# Shaping a nanobody against HECTD4

The target is human HECTD4, a probable E3 ubiquitin-protein ligase. The site spans several helices and their neighbouring loops.

Target sequence: SGGDPTYAFNIRFTGEEVHGTSGSFRHFLWQVCKELQSSSLSLLLLCPSSAVNKNKGKYILTPSPITYGEEQLLHFLGQLLGIAIRADVPLPLDLLPSFWKTLVGEPLDPEQDLQEADILTYNYVKKFESINDETELEALCAEIASQHLATESPDSPNKPCCRFTYLTMTGEEVELCSRGRHILVAWENKDIYAAAIRSLRLRELQNVECVTAVRAGLGSIIPLQLLTMLSPLEMELRTCGLPYINLEFLKAHTMYQVGLMETDQHIEFFWGALEMFTQEELCKFIKFACNQERIPFTCPCKDGGPDTAHVPPYPMKIAPPDGTAGSPDSRYIRVETCMFMIKLPQYSSLEIMLEKLRCAIHYREDPLSG

The binder is a 119-residue nanobody with three variable loops, CDR1 to CDR3.

Starting sequence: ELQLVESGGGLVQAGGSLTVSCAASGFTFKSNYMGWSRQAPGKERELVAAISTHGRLIYADTVKGRFTISRDNAKNTLYLQMNSLKPEDTAMYYCAKGTNDIFTGADYWGQGTQVTVSG

Modelled complex:
Amino acid sequence: SGGDPTYAFNIRFTGEEVHGTSGSFRHFLWQVCKELQSSSLSLLLLCPSSAVNKNKGKYILTPSPITYGEEQLLHFLGQLLGIAIRADVPLPLDLLPSFWKTLVGEPLDPEQDLQEADILTYNYVKKFESINDETELEALCAEIASQHLATESPDSPNKPCCRFTYLTMTGEEVELCSRGRHILVAWENKDIYAAAIRSLRLRELQNVECVTAVRAGLGSIIPLQLLTMLSPLEMELRTCGLPYINLEFLKAHTMYQVGLMETDQHIEFFWGALEMFTQEELCKFIKFACNQERIPFTCPCKDGGPDTAHVPPYPMKIAPPDGTAGSPDSRYIRVETCMFMIKLPQYSSLEIMLEKLRCAIHYREDPLSG
Amino acid sequence: ELQLVESGGGLVQAGGSLTVSCAASGFTFKSNYMGWSRQAPGKERELVAAISTHGRLIYADTVKGRFTISRDNAKNTLYLQMNSLKPEDTAMYYCAKGTNDIFTGADYWGQGTQVTVSG
């Protein structure tokens, strides 16, 4: 019969190690993710709550009917998630938790997920749900009507009205039920009205058609049955890593090449400088060092030893520079992005280290000397 | 030393019940996905059930509703409660250790315990 749950413990990506994760490949994935989250494609939409600084910068799948071309792009997005898993390259995608829930098949929470995605609609719905008498409803409807130019109540010429319509997340007015444009919100149906708006938003977040396309692309790379083993957060971490750089985590997992110790003076300057970096600067540093903005979070123990969750598959390494020409303070920081290796001169002060690091992450040509 | 030691197998009549268990040592049990697989004579090994580090479950369609997988992280022990057993459940049952990353699959399993269902 249909399901093949035997793959849960017999899947290795057989005969293949996804390697050659060159700086060029990681940079390509970075560019693709930036383009997917740009206004030049309509595949992803900033969640409405971002307009009021809730979940700022978080995206959802655009909830609109899709074309065949858009379906193919969504399929490709699913393939990118699968490639991120196989290559251990975190994608810099900033997707709302509701996306990850729908991807792994976890039900949406009708309160929390609506509130996170669209706080303004949530508050609007809560106003109607909290109304205790018809006078309050009439006042609320009058307030709403005064914010629109048209009064469309043929049965009450001067009475304010709302109808069973609402705007989709893409700004299209839709009927909340059959003939909704002709149905007035009244005391008898206000709870039905509120429930219909909730249902609209939750269907938009569930976005079955688009999620199905993404899952199809993902399934072409990994067995989808494995998703039942993951929480939405674990799936996000496995594909996208953490959306912020945890400096303590990075430091704890950094390796030092022969001849270097964590307690060496210039190594202390290095970490001291990074402690002064903003999160934006830390992301640029990771981009400089390994051509991705995020630390990978998915390194299982590979040699049968003690297993540690959340170990990077390729840790950052600090090495001495390749040559000894000139003073250390005149040298540039060099990197081997494929190996996440920083070739760090023995700079003489924290101030010089900070200056050199900032030049490396912002310019890349001639770092300003300190 | 990493070890998975299965126990509790035996002969049982069709319709009966049996619990097999797996004592684990030599690794951090709570940080690993764990599972049961089985192999009948002349057949390929197949997954029976798996349990994640946070309690999420997978069951093979052939055992869904009849078998229950569970884990006791304090005792480093994995369990499989098998109810309503059928002759086609006859197989060697192997405890399998995953990693903290389900996508890498199982990397170790024990020598197994035989379950034989008569009738």

Numbering runs sequentially along each chain, not by an antibody scheme. Every structure and binding verdict here is computed, not measured. Each mutant is made from, and compared with, the best design so far.

## CDR1 and CDR2

Problem: Is predicted binding stronger or weaker with Ser31→Glu + Ile58→Lys?

Solution: Weaker. The edits add charges to CDR1 and CDR2, respectively. Neither the start nor this mutant docks reliably, so contacts cannot explain the decline.

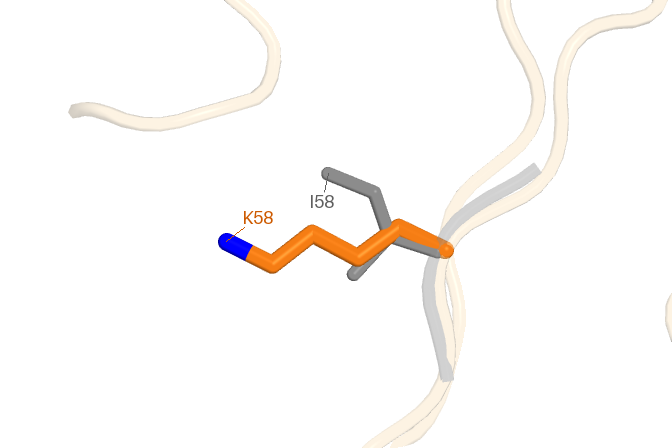
Ile58→Lys, with the old binder overlaid on the new pose, the old side chain gray and the new orange; target residues, otherwise blue, are too distant to draw. These views use one predicted model apiece and draw its polar contacts as dashes; the discussion ignores those that don't recur across predictions.

Problem: Does Tyr33→Glu + Ile51→Leu hurt or help modelled binding?

Solution: It hurts. CDR1 trades an aromatic ring for an acid, alongside a conservative CDR2 swap. Without a dependable pose, the cause stays open.

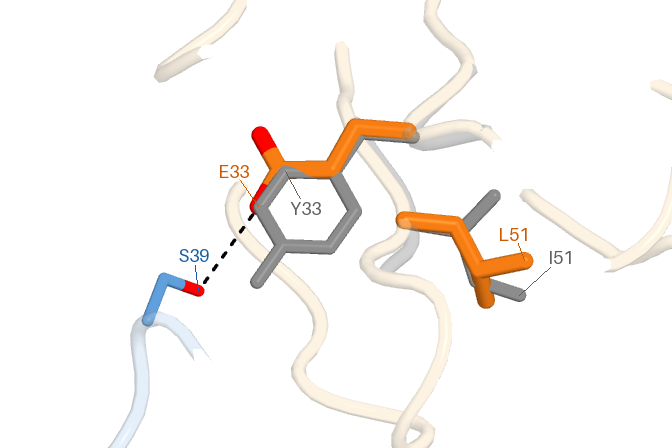
Tyr33→Glu + Ile51→Leu near target Ser39, with the old binder overlaid on the new pose.

Problem: What is the predicted binding outcome of Tyr33→Met + Leu57→Val?

Solution: A reduction. A flexible chain replaces the ring and CDR2 position 57 shrinks. Placement remains uncertain, and the start stays the best design so far.

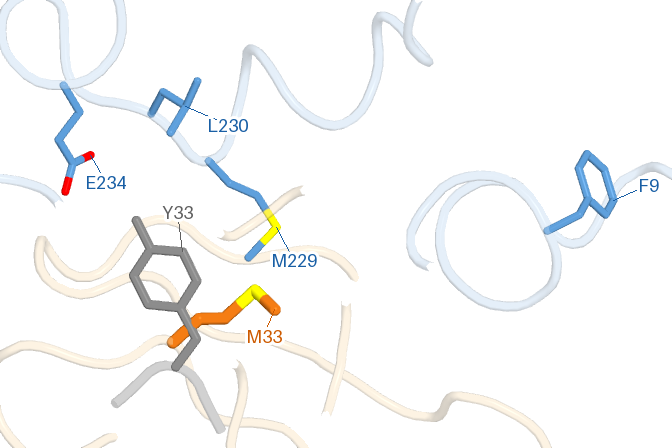
Tyr33→Met with target Phe9, Met229, Leu230 and Glu234.

Problem: In which direction, if any, does Tyr33→Trp + Leu57→Thr move computed binding?

Solution: Sharply upward. A credible pose emerges, with binder Trp33 against target Phe9 and a backbone hydrogen bond linking binder Thr57 to target Thr228. The larger ring plausibly suits this nonpolar surface, though neither edit is tested alone. Both carry forward.

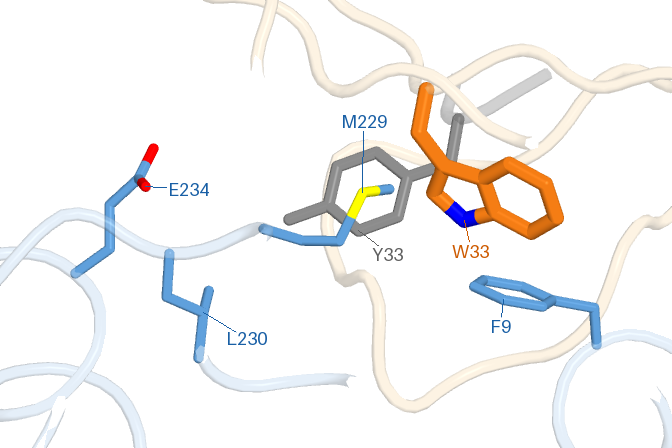
Tyr33→Trp with target Phe9, Met229, Leu230 and Glu234.

Problem: Is binding expected to be stronger or weaker with Trp33→Tyr + Ser52→Lys?

Solution: Far weaker. Binder Trp33 and Ser52 rest on target Phe9 and Met229, respectively, whereas the mutant has no settled placement. The smaller ring may cover less surface, or lysine may crowd the methionine.

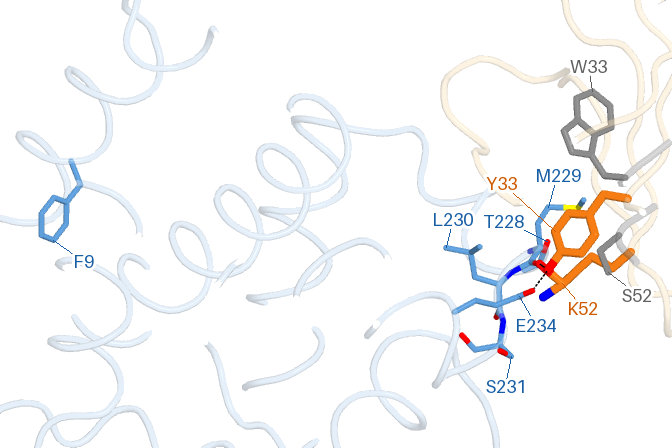
Trp33→Tyr + Ser52→Lys with target residues including Phe9, Thr228 and Met229.

Problem: Does Gly26→Leu + His54→Tyr hurt or help predicted binding?

Solution: It hurts greatly, and docking becomes unreliable. Beforehand, CDR2's His54 hydrogen-bonds to target Glu234, while CDR1's Gly26 makes no lasting contact. Tyrosine might disrupt that bond, or the loop might need glycine's flexibility.

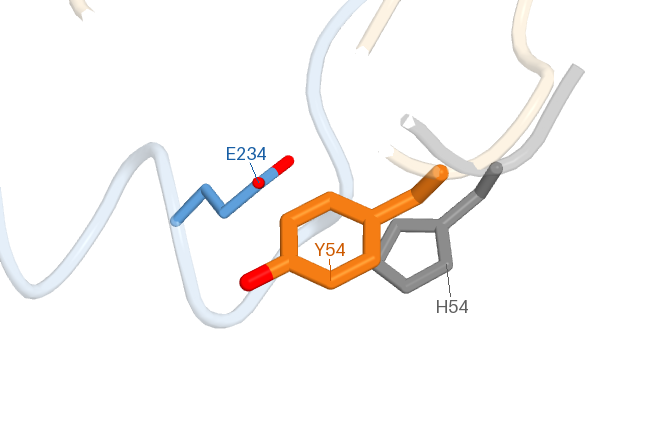
His54→Tyr with target Glu234.

## CDR3 alongside CDR2

Problem: What is the modelled binding outcome of His54→Arg + Asn100→Trp?

Solution: An improvement, and both edits are kept. Binder position 54 exchanges its hydrogen bond to target Glu234 for a salt bridge with Glu106 and contact with Ser231. In CDR3, Asn100 only grazes the target, whereas tryptophan lies against target Leu230, Glu234, Arg238, Phe297 and Cys299.

The pose shifts, bringing binder Trp33 onto target Met229 and binder Ile102 onto target Leu226, while binder Arg56 leaves target residues 229–231. Charge pairing and added burial may both contribute.

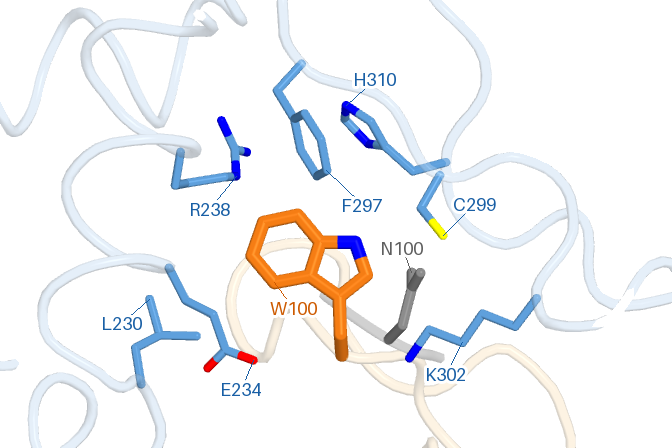
Asn100→Trp with target residues including Leu230, Glu234, Arg238, Phe297 and Cys299.

Problem: Which way, if at all, does Thr99→Ile move predicted binding?

Solution: Steeply downward. CDR3's Thr99 has no persistent target contact, yet replacing it leaves no trustworthy pose. Contacts do not explain this; threonine may support the loop's shape.

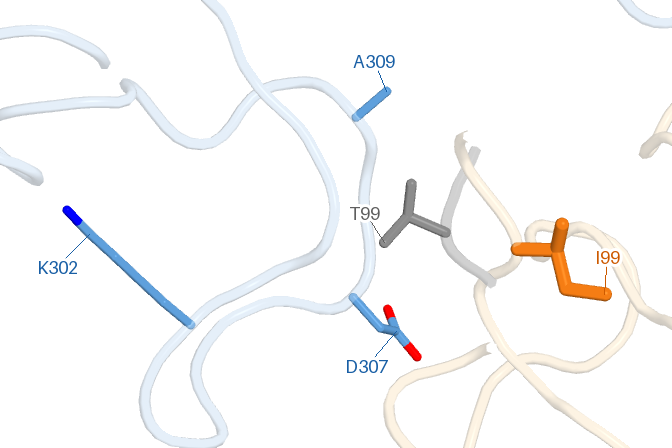
Thr99→Ile with target Lys302, Asp307 and Ala309.

Problem: Is computed binding stronger or weaker with Trp100→Glu?

Solution: Weaker. Tryptophan's broad packing gives way to contacts with target Thr308 and His310. In the shifted pose, framework Leu47 reaches target Pro5 and Thr6, but binder Trp33 and Ser52 leave target Met229, and binder Arg54 loses its bridge to target Glu106. This single edit suggests that a large ring suits the position better than an acid.

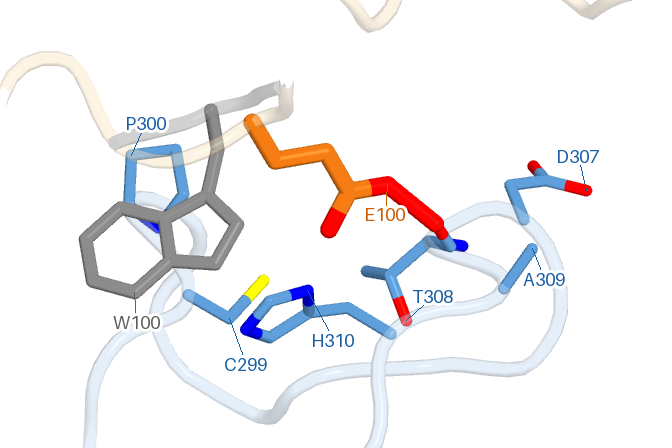
Trp100→Glu near target Cys299, Thr308 and His310, with the old binder overlaid on the new pose.

Problem: Is Thr99→Glu + Ala106→Ser expected to hurt or help binding?

Solution: It hurts badly. Neither original CDR3 residue consistently touches the target, and the mutant cannot be placed with confidence. A structural role for binder Thr99 would fit again, although the serine may share responsibility.

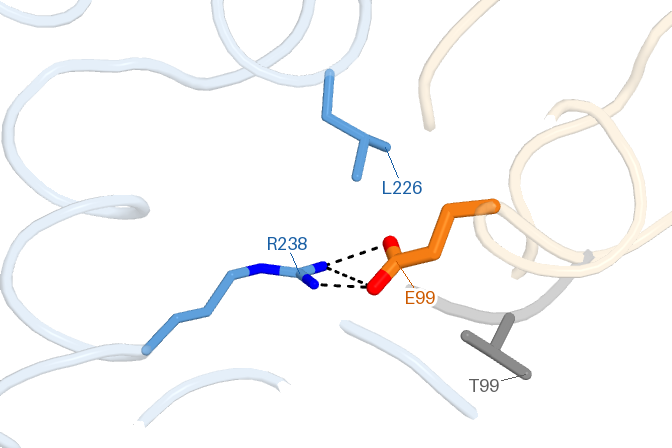
Thr99→Glu near target Leu226 and Arg238, with the old binder overlaid on the new pose.

Problem: What happens to predicted binding with Ile58→Leu + Ala106→Pro?

Solution: It improves, and both edits carry forward. CDR2's Ile58 touches target Met229, while leucine also reaches Phe9, Gln225 and Leu226. Its different branching may fit this patch better. Binder position 106 still lacks a steady contact, though proline could stiffen CDR3.

As the pose adjusts, binder Arg56 regains target residues 229–231. Binder Arg54 leaves target Glu106 and Ser231, and binder Trp100 leaves target Leu230.

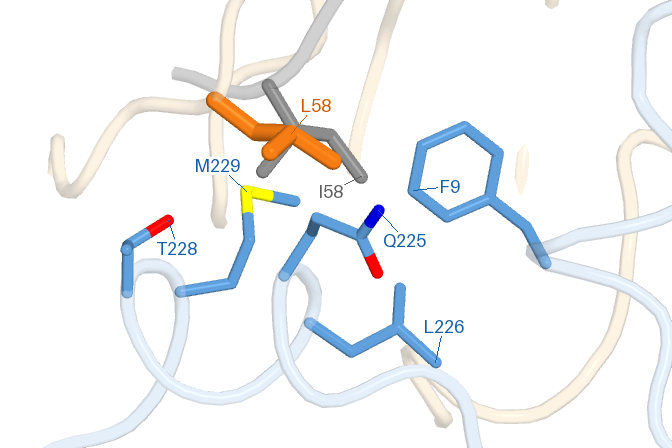
Ile58→Leu with target Phe9, Gln225, Leu226, Thr228 and Met229.

## Across the three loops

Problem: Is modelled binding stronger or weaker with Arg56→Tyr + Gly105→Ser?

Solution: Much weaker, with no reliable pose. In the best design so far, CDR2's Arg56 forms a salt bridge with target Glu106 and lies along Met229, Leu230 and Ser231. Tyrosine cannot supply that charge. CDR3's Gly105 only brushes target Phe9 and Asn10, but a side chain there might strain the loop.

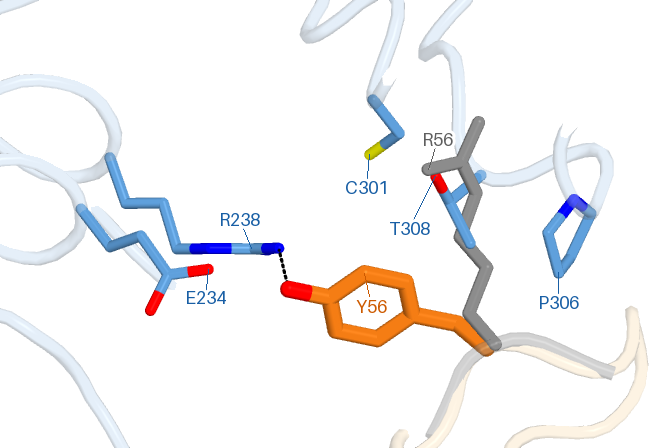
Arg56→Tyr near target Glu234, Arg238 and Cys301, with the old binder overlaid on the new pose.

Problem: Does Thr28→Arg + Phe103→Ile hurt or help computed binding?

Solution: It hurts severely. CDR3's Phe103 nestles among target Ile85, Ile222, Leu226, Leu230 and Arg238. Isoleucine keeps only Ile85 and Leu230 of these and adds target Phe13, so it probably fills the space less well.

CDR1 position 28 goes from skimming target Asp303 to packing against it with a backbone hydrogen bond, and binder Phe27 joins in. However, the shifted pose pulls binder Ala50 and Arg56 off target Met229 and breaks the bridge to target Glu106. The new contacts apparently cannot compensate.

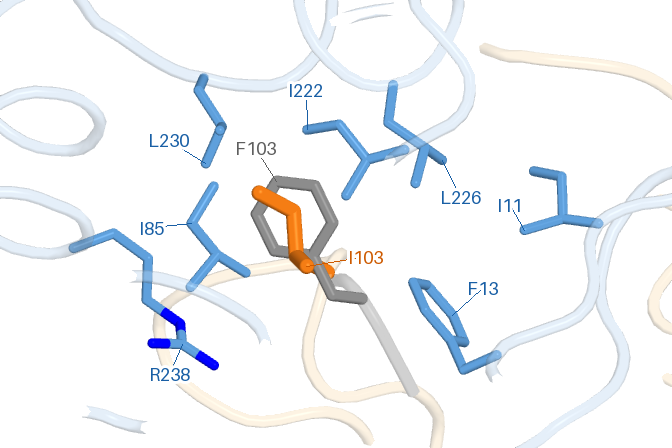
Phe103→Ile with target residues including Phe13, Ile85, Ile222, Leu226 and Leu230.

Problem: In which direction, if any, does Ala50→Ile + Arg56→Thr move predicted binding?

Solution: Downward. The pose differs, though CDR2 position 50 still touches target Met229. Binder Thr56 contacts target Thr228 and Met229 and hydrogen-bonds to the former's backbone, but lacks arginine's bridge to target Glu106. Both mutants replacing Arg56 suggest that its charge matters, though neither isolates it.

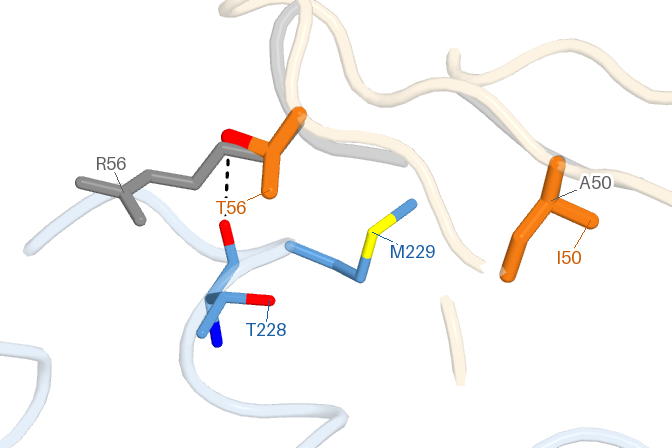
Ala50→Ile + Arg56→Thr near target Thr228 and Met229, with the old binder overlaid on the new pose.

## The whole interface

The best design overall carries Tyr33→Trp + His54→Arg + Leu57→Thr + Ile58→Leu + Asn100→Trp + Ala106→Pro. Its predicted binding is far better than the start's, and its interface is modelled with moderate confidence.

Final sequence: ELQLVESGGGLVQAGGSLTVSCAASGFTFKSNWMGWSRQAPGKERELVAAISTRGRTLYADTVKGRFTISRDNAKNTLYLQMNSLKPEDTAMYYCAKGTWDIFTGPDYWGQGTQVTVSG

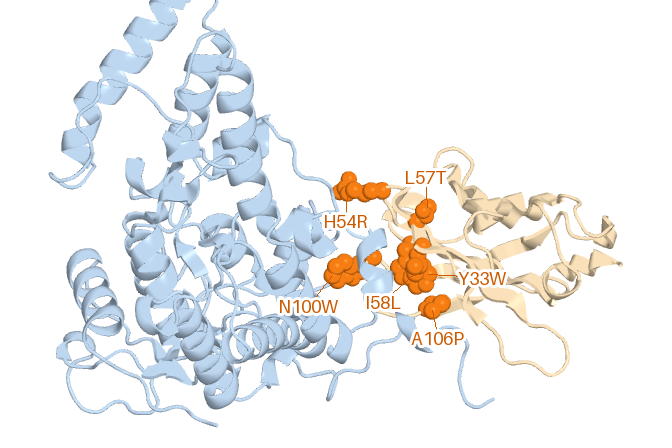
The final complex, with the target pale blue, the binder pale orange and side chains that differ from the start as orange spheres.

The predictions favor nonpolar coverage of the target surface around Phe9, Leu226, Met229 and Leu230. Binder Trp33, Leu47, Leu58, Ile102 and Phe103 provide it, with small Ala50 and Ser52 alongside. Binder Thr57 adds a backbone hydrogen bond to target Thr228, and bulky Trp100 ends up against target Thr298.

They also favor complementary charges around that surface: binder Arg54 with target Glu234, binder Arg56 with target Glu106, and binder Asp101 with target Arg238.

The clearest edits to avoid are Thr99→Ile and Trp100→Glu, each tested alone. Paired edits also caution against shrinking binder Trp33 or Phe103, putting lysine at position 52, or removing the charge at position 56.